# A nanobody against a Nonlabens T9SS sorting-domain protein

The target is a T9SS type A sorting domain-containing protein from Nonlabens.

Target sequence: MTTASTGEATDSSIRLYPNPAHKFIKITANNPIKSVSITEMHGRMISQTQFTGISNEQRVELAQLVSGIYFVTVKSDVGEKVEKLIVH

Starting nanobody, numbered sequentially rather than by an antibody scheme: QVQLQESGGGLVQAGGSLRLSCKASGITFSSVIMTWYRQAPGKERELVALIFRNGAILTVDSVKGRFTISRDNVQNTVYLEMNNLKPEDTAVYYCNALRLSNAEQYWGQGTQVTVSS

Predicted starting complex, target first:
Amino acid sequence: MTTASTGEATDSSIRLYPNPAHKFIKITANNPIKSVSITEMHGRMISQTQFTGISNEQRVELAQLVSGIYFVTVKSDVGEKVEKLIVH
Amino acid sequence: QVQLQESGGGLVQAGGSLRLSCKASGITFSSVIMTWYRQAPGKERELVALIFRNGAILTVDSVKGRFTISRDNVQNTVYLEMNNLKPEDTAVYYCNALRLSNAEQYWGQGTQVTVSS
Repeated sequence: MTTASTGEATDSSIRLYPNPAHKFIKITANNPIKSVSITEMHGRMISQTQFTGISNEQRVELAQLVSGIYFVTVKSDVGEKVEKLIVH
Repeated sequence: QVQLQESGGGLVQAGGSLRLSCKASGITFSSVIMTWYRQAPGKERELVALIFRNGAILTVDSVKGRFTISRDNVQNTVYLEMNNLKPEDTAVYYCNALRLSNAEQYWGQGTQVTVSS
């Protein structure tokens, strides 16, 4: 079995909740979470957060986001996942 | 009724190329975000690339530089141009339309892509 290199594979362990969200989301994974970026529905990246710790869980605040649909890109030590996020 | 029909899948040798197409009907094509997902046997379905209404794209790192998503709003079709294919790209590829007015998603039936070594 060929192991994908770091950053080139989907990290299927990544979970994001709640969805729909109101004020914040939690992101969990089996590997340390390195960054989270949020792209709004017209394609513009509106935030990108880099994490300096080695935590498998991160909290992302949404207080400045208007209600709508967003795409969240989560990168971990072993891969990435893109999730659709609905904000109330 | 919204329908999405994928085509263009098949068997190809590693290093080869395929172009997937997805034709949409029953929906205002210019009002949706179109996405390609894929699902390998025993794995969860994963987002590969998406294209916003204005043509901006978001592509996962594992396929950047190899896969290109595009859309044709006259033909109501989204494409996935897949180059330098690798065995790990083997999956059923699904077309998805996200209607922004109500956050509803619509899915195609999928098209198989098999990359042999």

All structures and binding effects here come from computed models of the complex, not from measurement.

## The binder's CDRs and the target's strands

The first variant combines L58H, L100Y, A103Y and Q105R, and is predicted to bind far more weakly than its parent, the starting design. In the parent, Leu58 in CDR2 rests on target Val82, while Leu100 and Ala103 in CDR3 meet target Met41 and Ile86. Gln105 grazes target Lys84, which might repel an arginine. The variant cannot be placed reliably on the target, so no single change can be blamed.

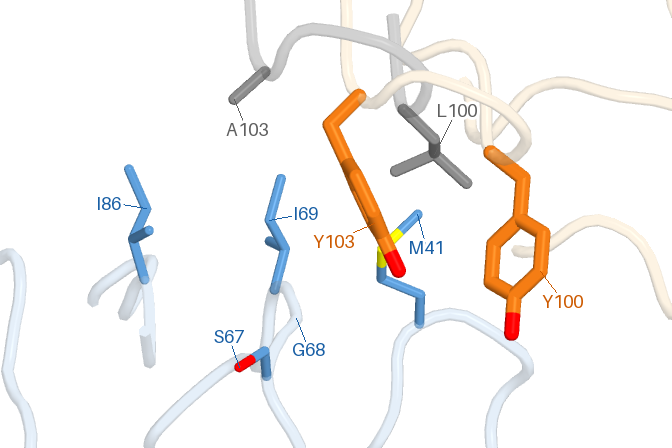
A103Y and L100Y near target Met41, Gly68, Ile69 and Ile86, with old side chains gray, new ones orange and target residues blue. Only one of the repeated predictions is pictured each time, with dashes for its possible hydrogen bonds; the discussion ignores those that don't recur across predictions.

With Q105L alone, the expected binding is much looser than the parent's. The model finds no dependable pose, a surprising response given how lightly Gln105 touches target Lys84. Leucine cannot accept a hydrogen bond, so this position may need a polar group facing the lysine.

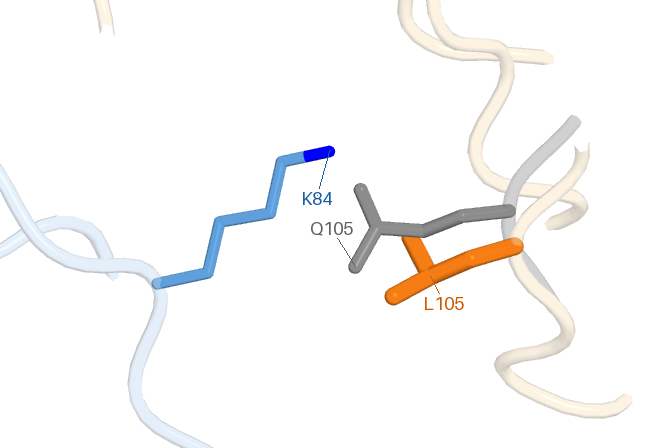
Q105L beside target Lys84.

Between the parent and a variant with I33Y, L50Y, F52T and N54L, the parent is predicted to be the far better binder. Its Ile33 (CDR1), Leu50 and Phe52 (CDR2) gather around target Phe71. Phe52 also covers target Thr39 and the Met41–Gly43 loop, where binder Asn54 hydrogen-bonds to the His42 backbone. The variant has no settled pose, plausibly because it crowds Phe71 while removing both the ring and the amide that hold the loop.

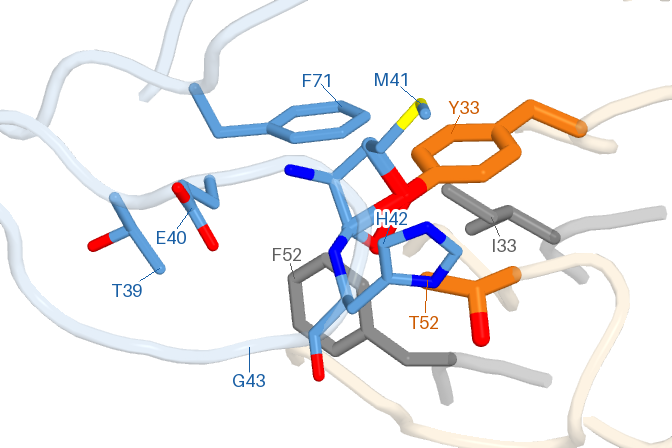
F52T and I33Y with target Thr39, Met41, His42, Gly43 and Phe71.

Together, I33L, F52Y, L58F and L100I appear in the model to impair binding severely. These fairly conservative changes alter the side chains facing target Phe71, Met41 and Val82, and no trustworthy complex emerges. Shape may matter here as much as hydrophobicity.

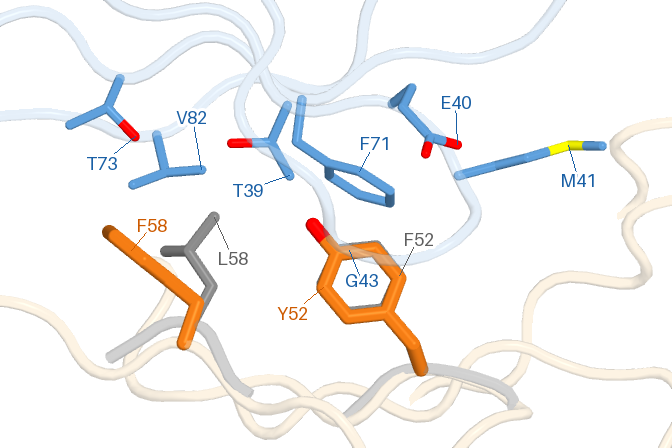
F52Y and L58F laid onto the parent's pose, near target Thr39, Met41, Phe71 and Val82.

A variant carrying F52Y, L58Y, L98Q and A103Y is also expected to bind much more loosely. Its position on the target is uncertain. Glutamine replaces the CDR3 leucine that lies against target Ile69 and Lys84, probably a poor match for Ile69. The aromatic changes at 52 and 58 resemble those of the previous variant and are equally suspect.

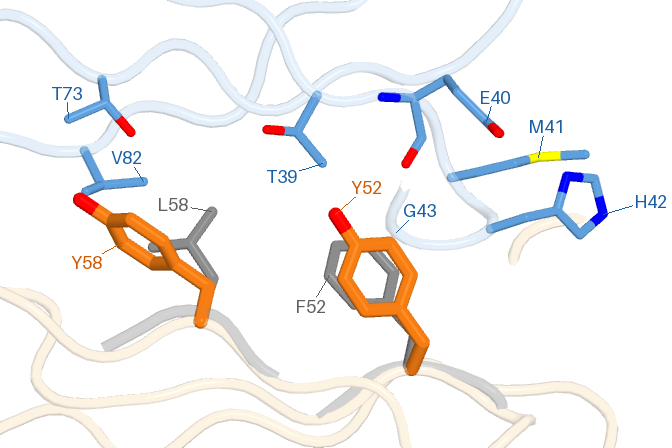
F52Y and L58Y laid onto the parent's pose, near target Thr39, Met41, His42 and Val82.

## CDR3 and the target's Met41 and Gly68 loops

Comparing the parent with a variant bearing V32S, A56K, L100Y and A103Y, the predictions favor the variant. Tyr100 keeps the contact with target Met41, reaches His42 and hydrogen-bonds to it. Tyr103 lies on target Gly68 and Ile69, where alanine met Ile86; glycine's lack of a side chain lets a flat ring come close. In CDR2, Lys56 settles against target Gly43, while position 32 in CDR1 makes no lasting contact before or after.

The tyrosines are the likeliest contributors, though neither is isolated. Both also appear in the first variant, which casts suspicion on L58H or Q105R there. All four changes carry forward into the new parent.

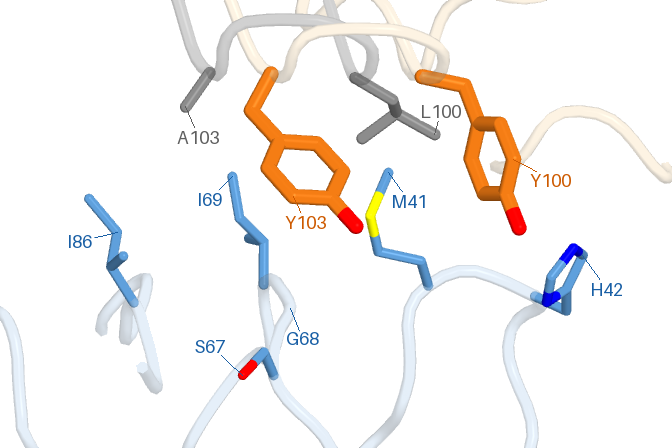
A103Y and L100Y with target Met41, His42, Gly68, Ile69 and Ile86.

Y103G appears to impair modelled binding greatly. The ring over target Gly68 and Ile69 is gone, and the pose becomes unreliable. The starting design docks with only alanine here, so glycine's flexibility may add to the cost of the lost surface.

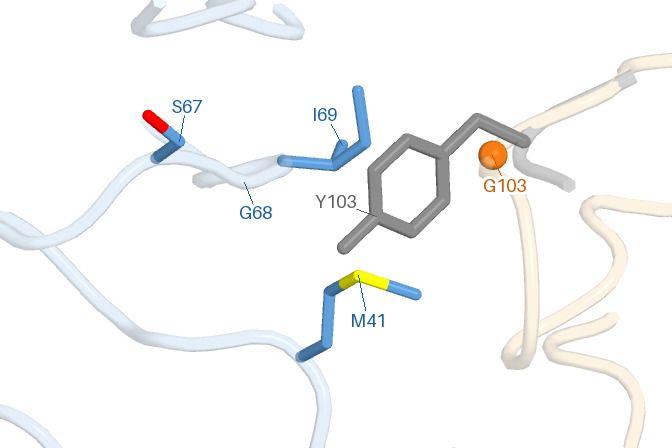
Y103G beside target Met41, Ser67, Gly68 and Ile69.

With L50R, L98E, Y100F and Y103T, binding is predicted to be much looser than the parent's, and no convincing complex forms. Charges replace the leucines against target Phe71 and Ile69, and burying them would probably be costly. The variant also gives up the Tyr103 ring and the hydroxyl of Tyr100, so the causes cannot be separated.

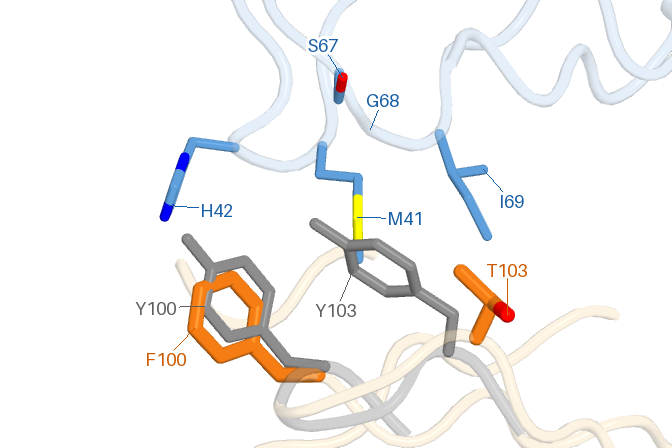
Y100F and Y103T laid onto the parent's pose, near target Met41, His42, Gly68 and Ile69.

## CDR2, the Met41 loop and Lys84

Of the parent and the R53L, Q105E variant, the better predicted binder is the variant. Arg53 in CDR2 only brushes target His42, whereas Leu53 nestles against Met41 and His42 and makes a backbone-to-backbone hydrogen bond with Met41. Binder Asn54 gains a similar bond with His42, though Lys56 leaves target Gly43. In CDR3, the parent's Gln105 hydrogen-bonds to target Lys84, and glutamate turns this into a salt bridge. Either change could account for the gain, and both pass into the new parent.

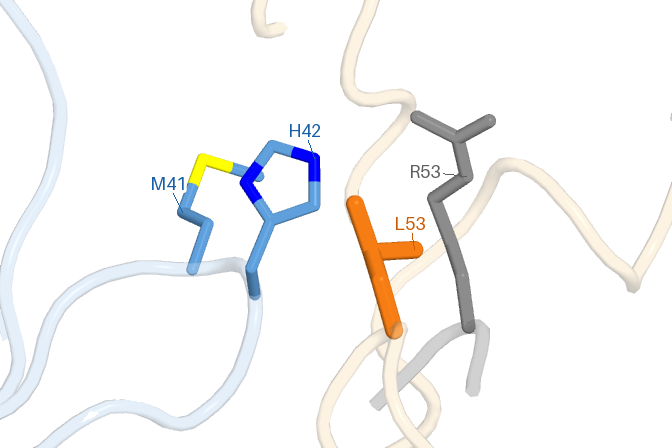
R53L beside target Met41 and His42.

F52M with Y100E appears in the model to weaken binding sharply. Met52 still reaches target Phe71 and the loop but lets go of Thr39 and Glu40. Glu100 retains target Met41 and loses His42. The backbone-to-backbone bonds of binder Leu53 and Asn54 also vanish, suggesting that one or both rings help keep CDR2 aligned with the loop.

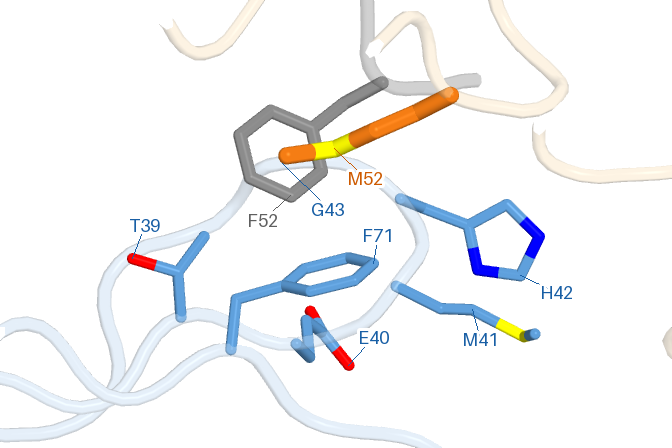
F52M with target Thr39, Glu40, Met41, His42, Gly43 and Phe71.

The variant with F52L, L53I, L58Y and Y103H is expected to bind far more loosely than the parent. It yields no credible pose to inspect. Three of its changes affect side chains touching target Met41, and the fourth again puts a ring opposite Val82, so several disruptions may add up.

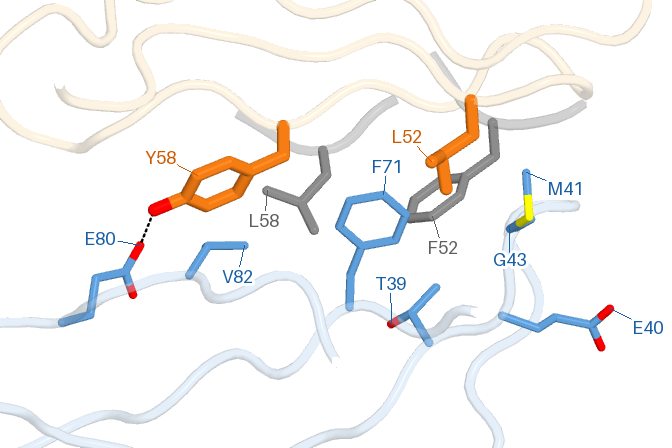
F52L and L58Y with target Thr39, Met41, Phe71, Glu80 and Val82.

## The surface around target Phe71

Set against the L50H variant, the parent is the better predicted binder by a wide margin. His50 touches target Phe71 just as leucine does, and the only lost contact is between binder Asn54 and target Gly43. That hardly explains so large a drop. A polar, rigid ring may simply suit this hydrophobic spot poorly.

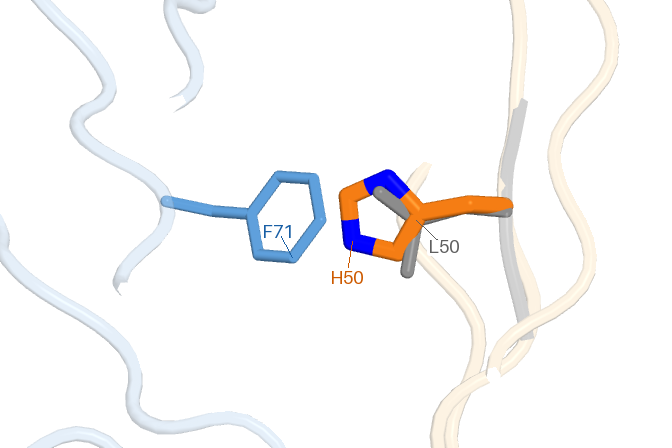
L50H beside target Phe71.

I33V with L50F appears to impair predicted binding severely. Val33 keeps isoleucine's contacts with target Met41 and Phe71, and Phe50 reaches Val82 as well as Phe71. However, framework Leu47 comes off Phe71, and framework Glu44 loses its salt bridge to target Lys81. The larger ring may shift the binder, so a contact gained locally can come with losses elsewhere.

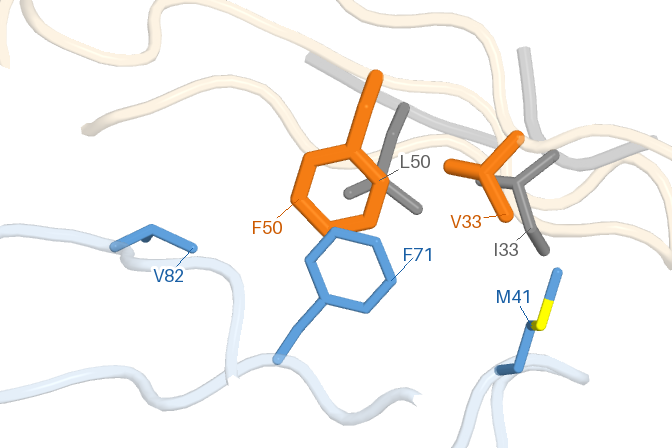
I33V and L50F with target Met41, Phe71 and Val82.

Combining L50W, F52W, L58Y and Y100L gives a variant expected to be much looser than the parent. The model cannot settle on a complex. Bulkier rings now face target Phe71 and Val82, probably overfilling the space, and the tyrosine that covers target His42 is gone.

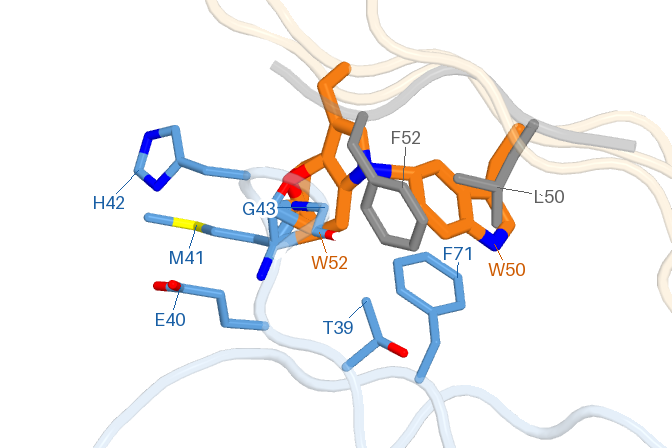
F52W and L50W with target Thr39, Met41, His42 and Phe71.

## The aromatic side chains and their neighbors

Between the parent and the Y100L, E105L variant, the predictions strongly favor the parent. Leu100 holds target Met41 but not His42, and Leu105 only skims target Lys84, with no salt bridge. Binder Leu53 also loses its backbone bond to Met41. The starting design tolerates Leu100, whereas Leu105 has already fared badly alone, making E105L the stronger suspect.

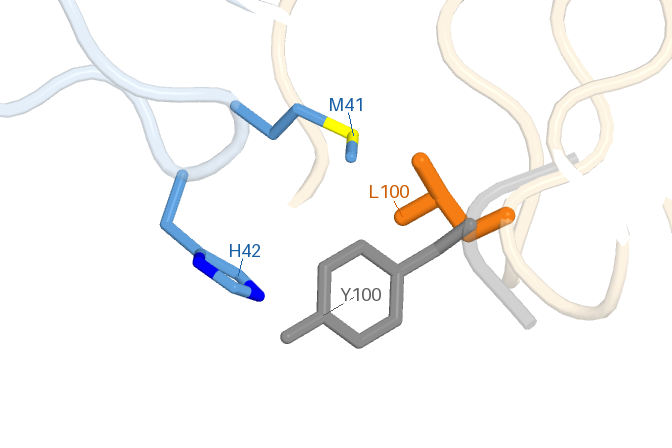
Y100L beside target Met41 and His42.

F52W with Y103K appears in the model to reduce binding greatly. Trp52 adds hydrogen bonds to the backbone of target Glu40 and Met41, but neighboring Leu53 loses its hold on Met41 and His42. Lys103 keeps target Ile69 while giving up Met41 and Gly68. The new bonds apparently do not repay the lost packing.

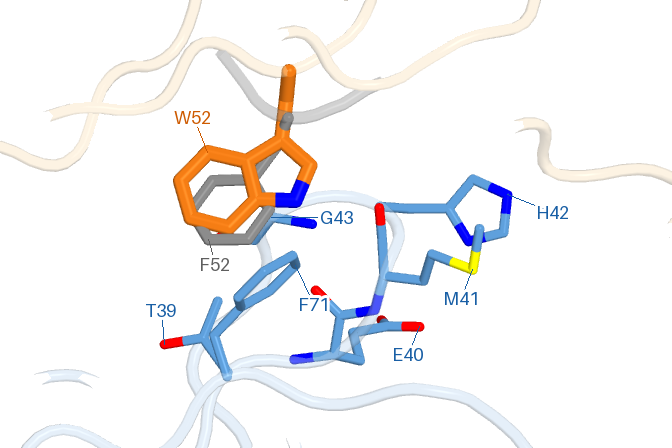
F52W with target Thr39, Glu40, Met41, His42, Gly43 and Phe71.

E104A is expected to bind about as well as the parent. Neither glutamate nor alanine makes a lasting target contact at this CDR3 position, although the residues on both sides do. The change is not kept.

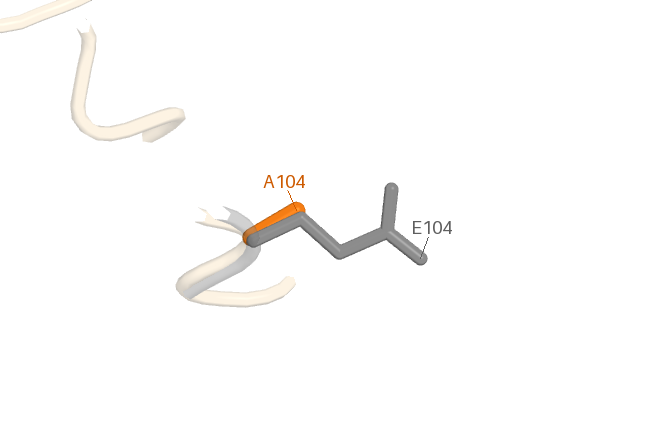
E104A, with no target residue close enough to be drawn.

Of the parent and a variant with F52W, L53I, Y100F and Y103F, the parent is predicted to bind far better. The phenylalanines preserve the tyrosines' packing, which points toward CDR2 without clearing them. Trp52 again bonds to the target's backbone, but it leaves Phe71. Ile53 disengages, and binder Asn54 loses its backbone-to-backbone bond with target His42. Position 53 is dislodged in both tryptophan variants that dock, suggesting that the larger ring pries it away.

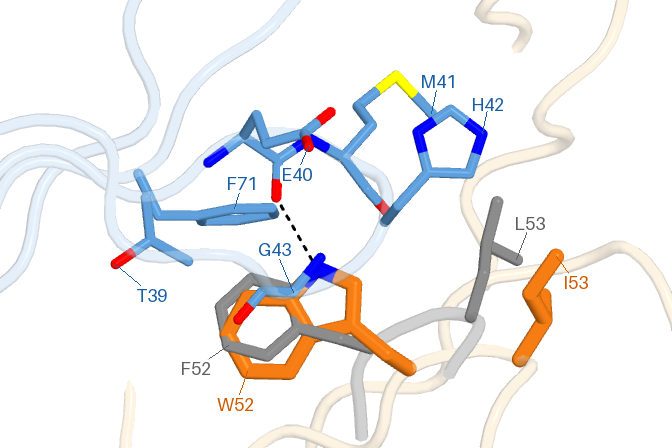
F52W and L53I with target Thr39, Met41, His42, Gly43 and Phe71.

I33V alone appears to improve predicted binding. Valine keeps target Met41 and Phe71, and binder Leu98 now reaches Phe71 too, while Asn54 slips off target Gly43. Removing one carbon may let the cluster close more snugly. The change is kept, and it implicates L50F, alone or in combination, in the earlier I33V, L50F result.

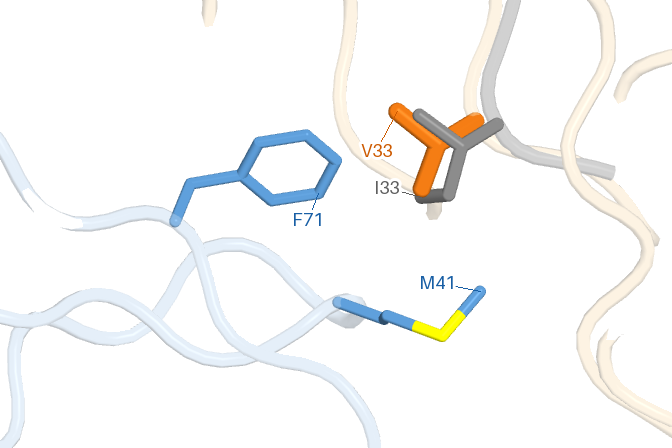
I33V beside target Met41 and Phe71.

## What this target wants from a binder

The best design carries V32S, I33V, R53L, A56K, L100Y, A103Y and Q105E. Its interface is modelled with confidence, and it is predicted to bind far better than the starting nanobody.

Final sequence: QVQLQESGGGLVQAGGSLRLSCKASGITFSSSVMTWYRQAPGKERELVALIFLNGKILTVDSVKGRFTISRDNVQNTVYLEMNNLKPEDTAVYYCNALRYSNYEEYWGQGTQVTVSS

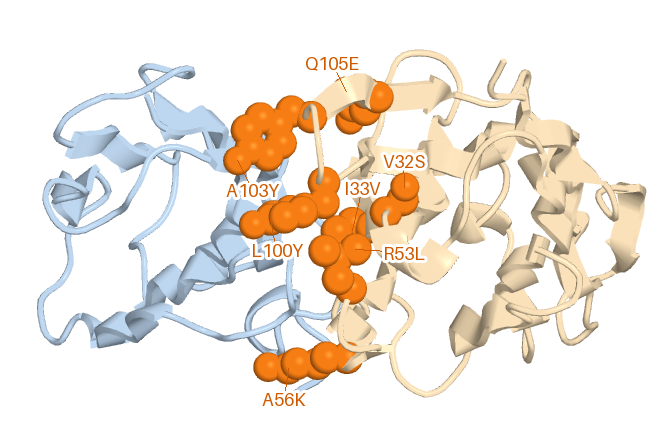
The whole final complex, with the target pale blue, the binder pale orange and side chains that differ from the start as orange spheres.

The predictions favor a closely fitted hydrophobic cluster on target Phe71, Met41 and Val82: modest aliphatic side chains at binder positions 33, 47, 50, 58 and 98, with phenylalanine at 52. Along the target's Met41–His42 loop, they favor Leu53 and Asn54 making backbone hydrogen bonds. In CDR3, they favor tyrosines at 100, over target His42, and 103, over target Gly68 and Ile69.

Around this core, the favored design pairs opposite charges: binder Glu105 with target Lys84, and the unvaried framework Glu44 and Asp61 with target Arg15 and Lys81, and Lys75, respectively. Position 104 appears tolerant.

The predictions argue against a ring at 50, glycine at 103 and leucine at 105. Replacing Phe52, putting a ring at 58 or making 98 polar also fares badly, though each is tested only alongside other changes.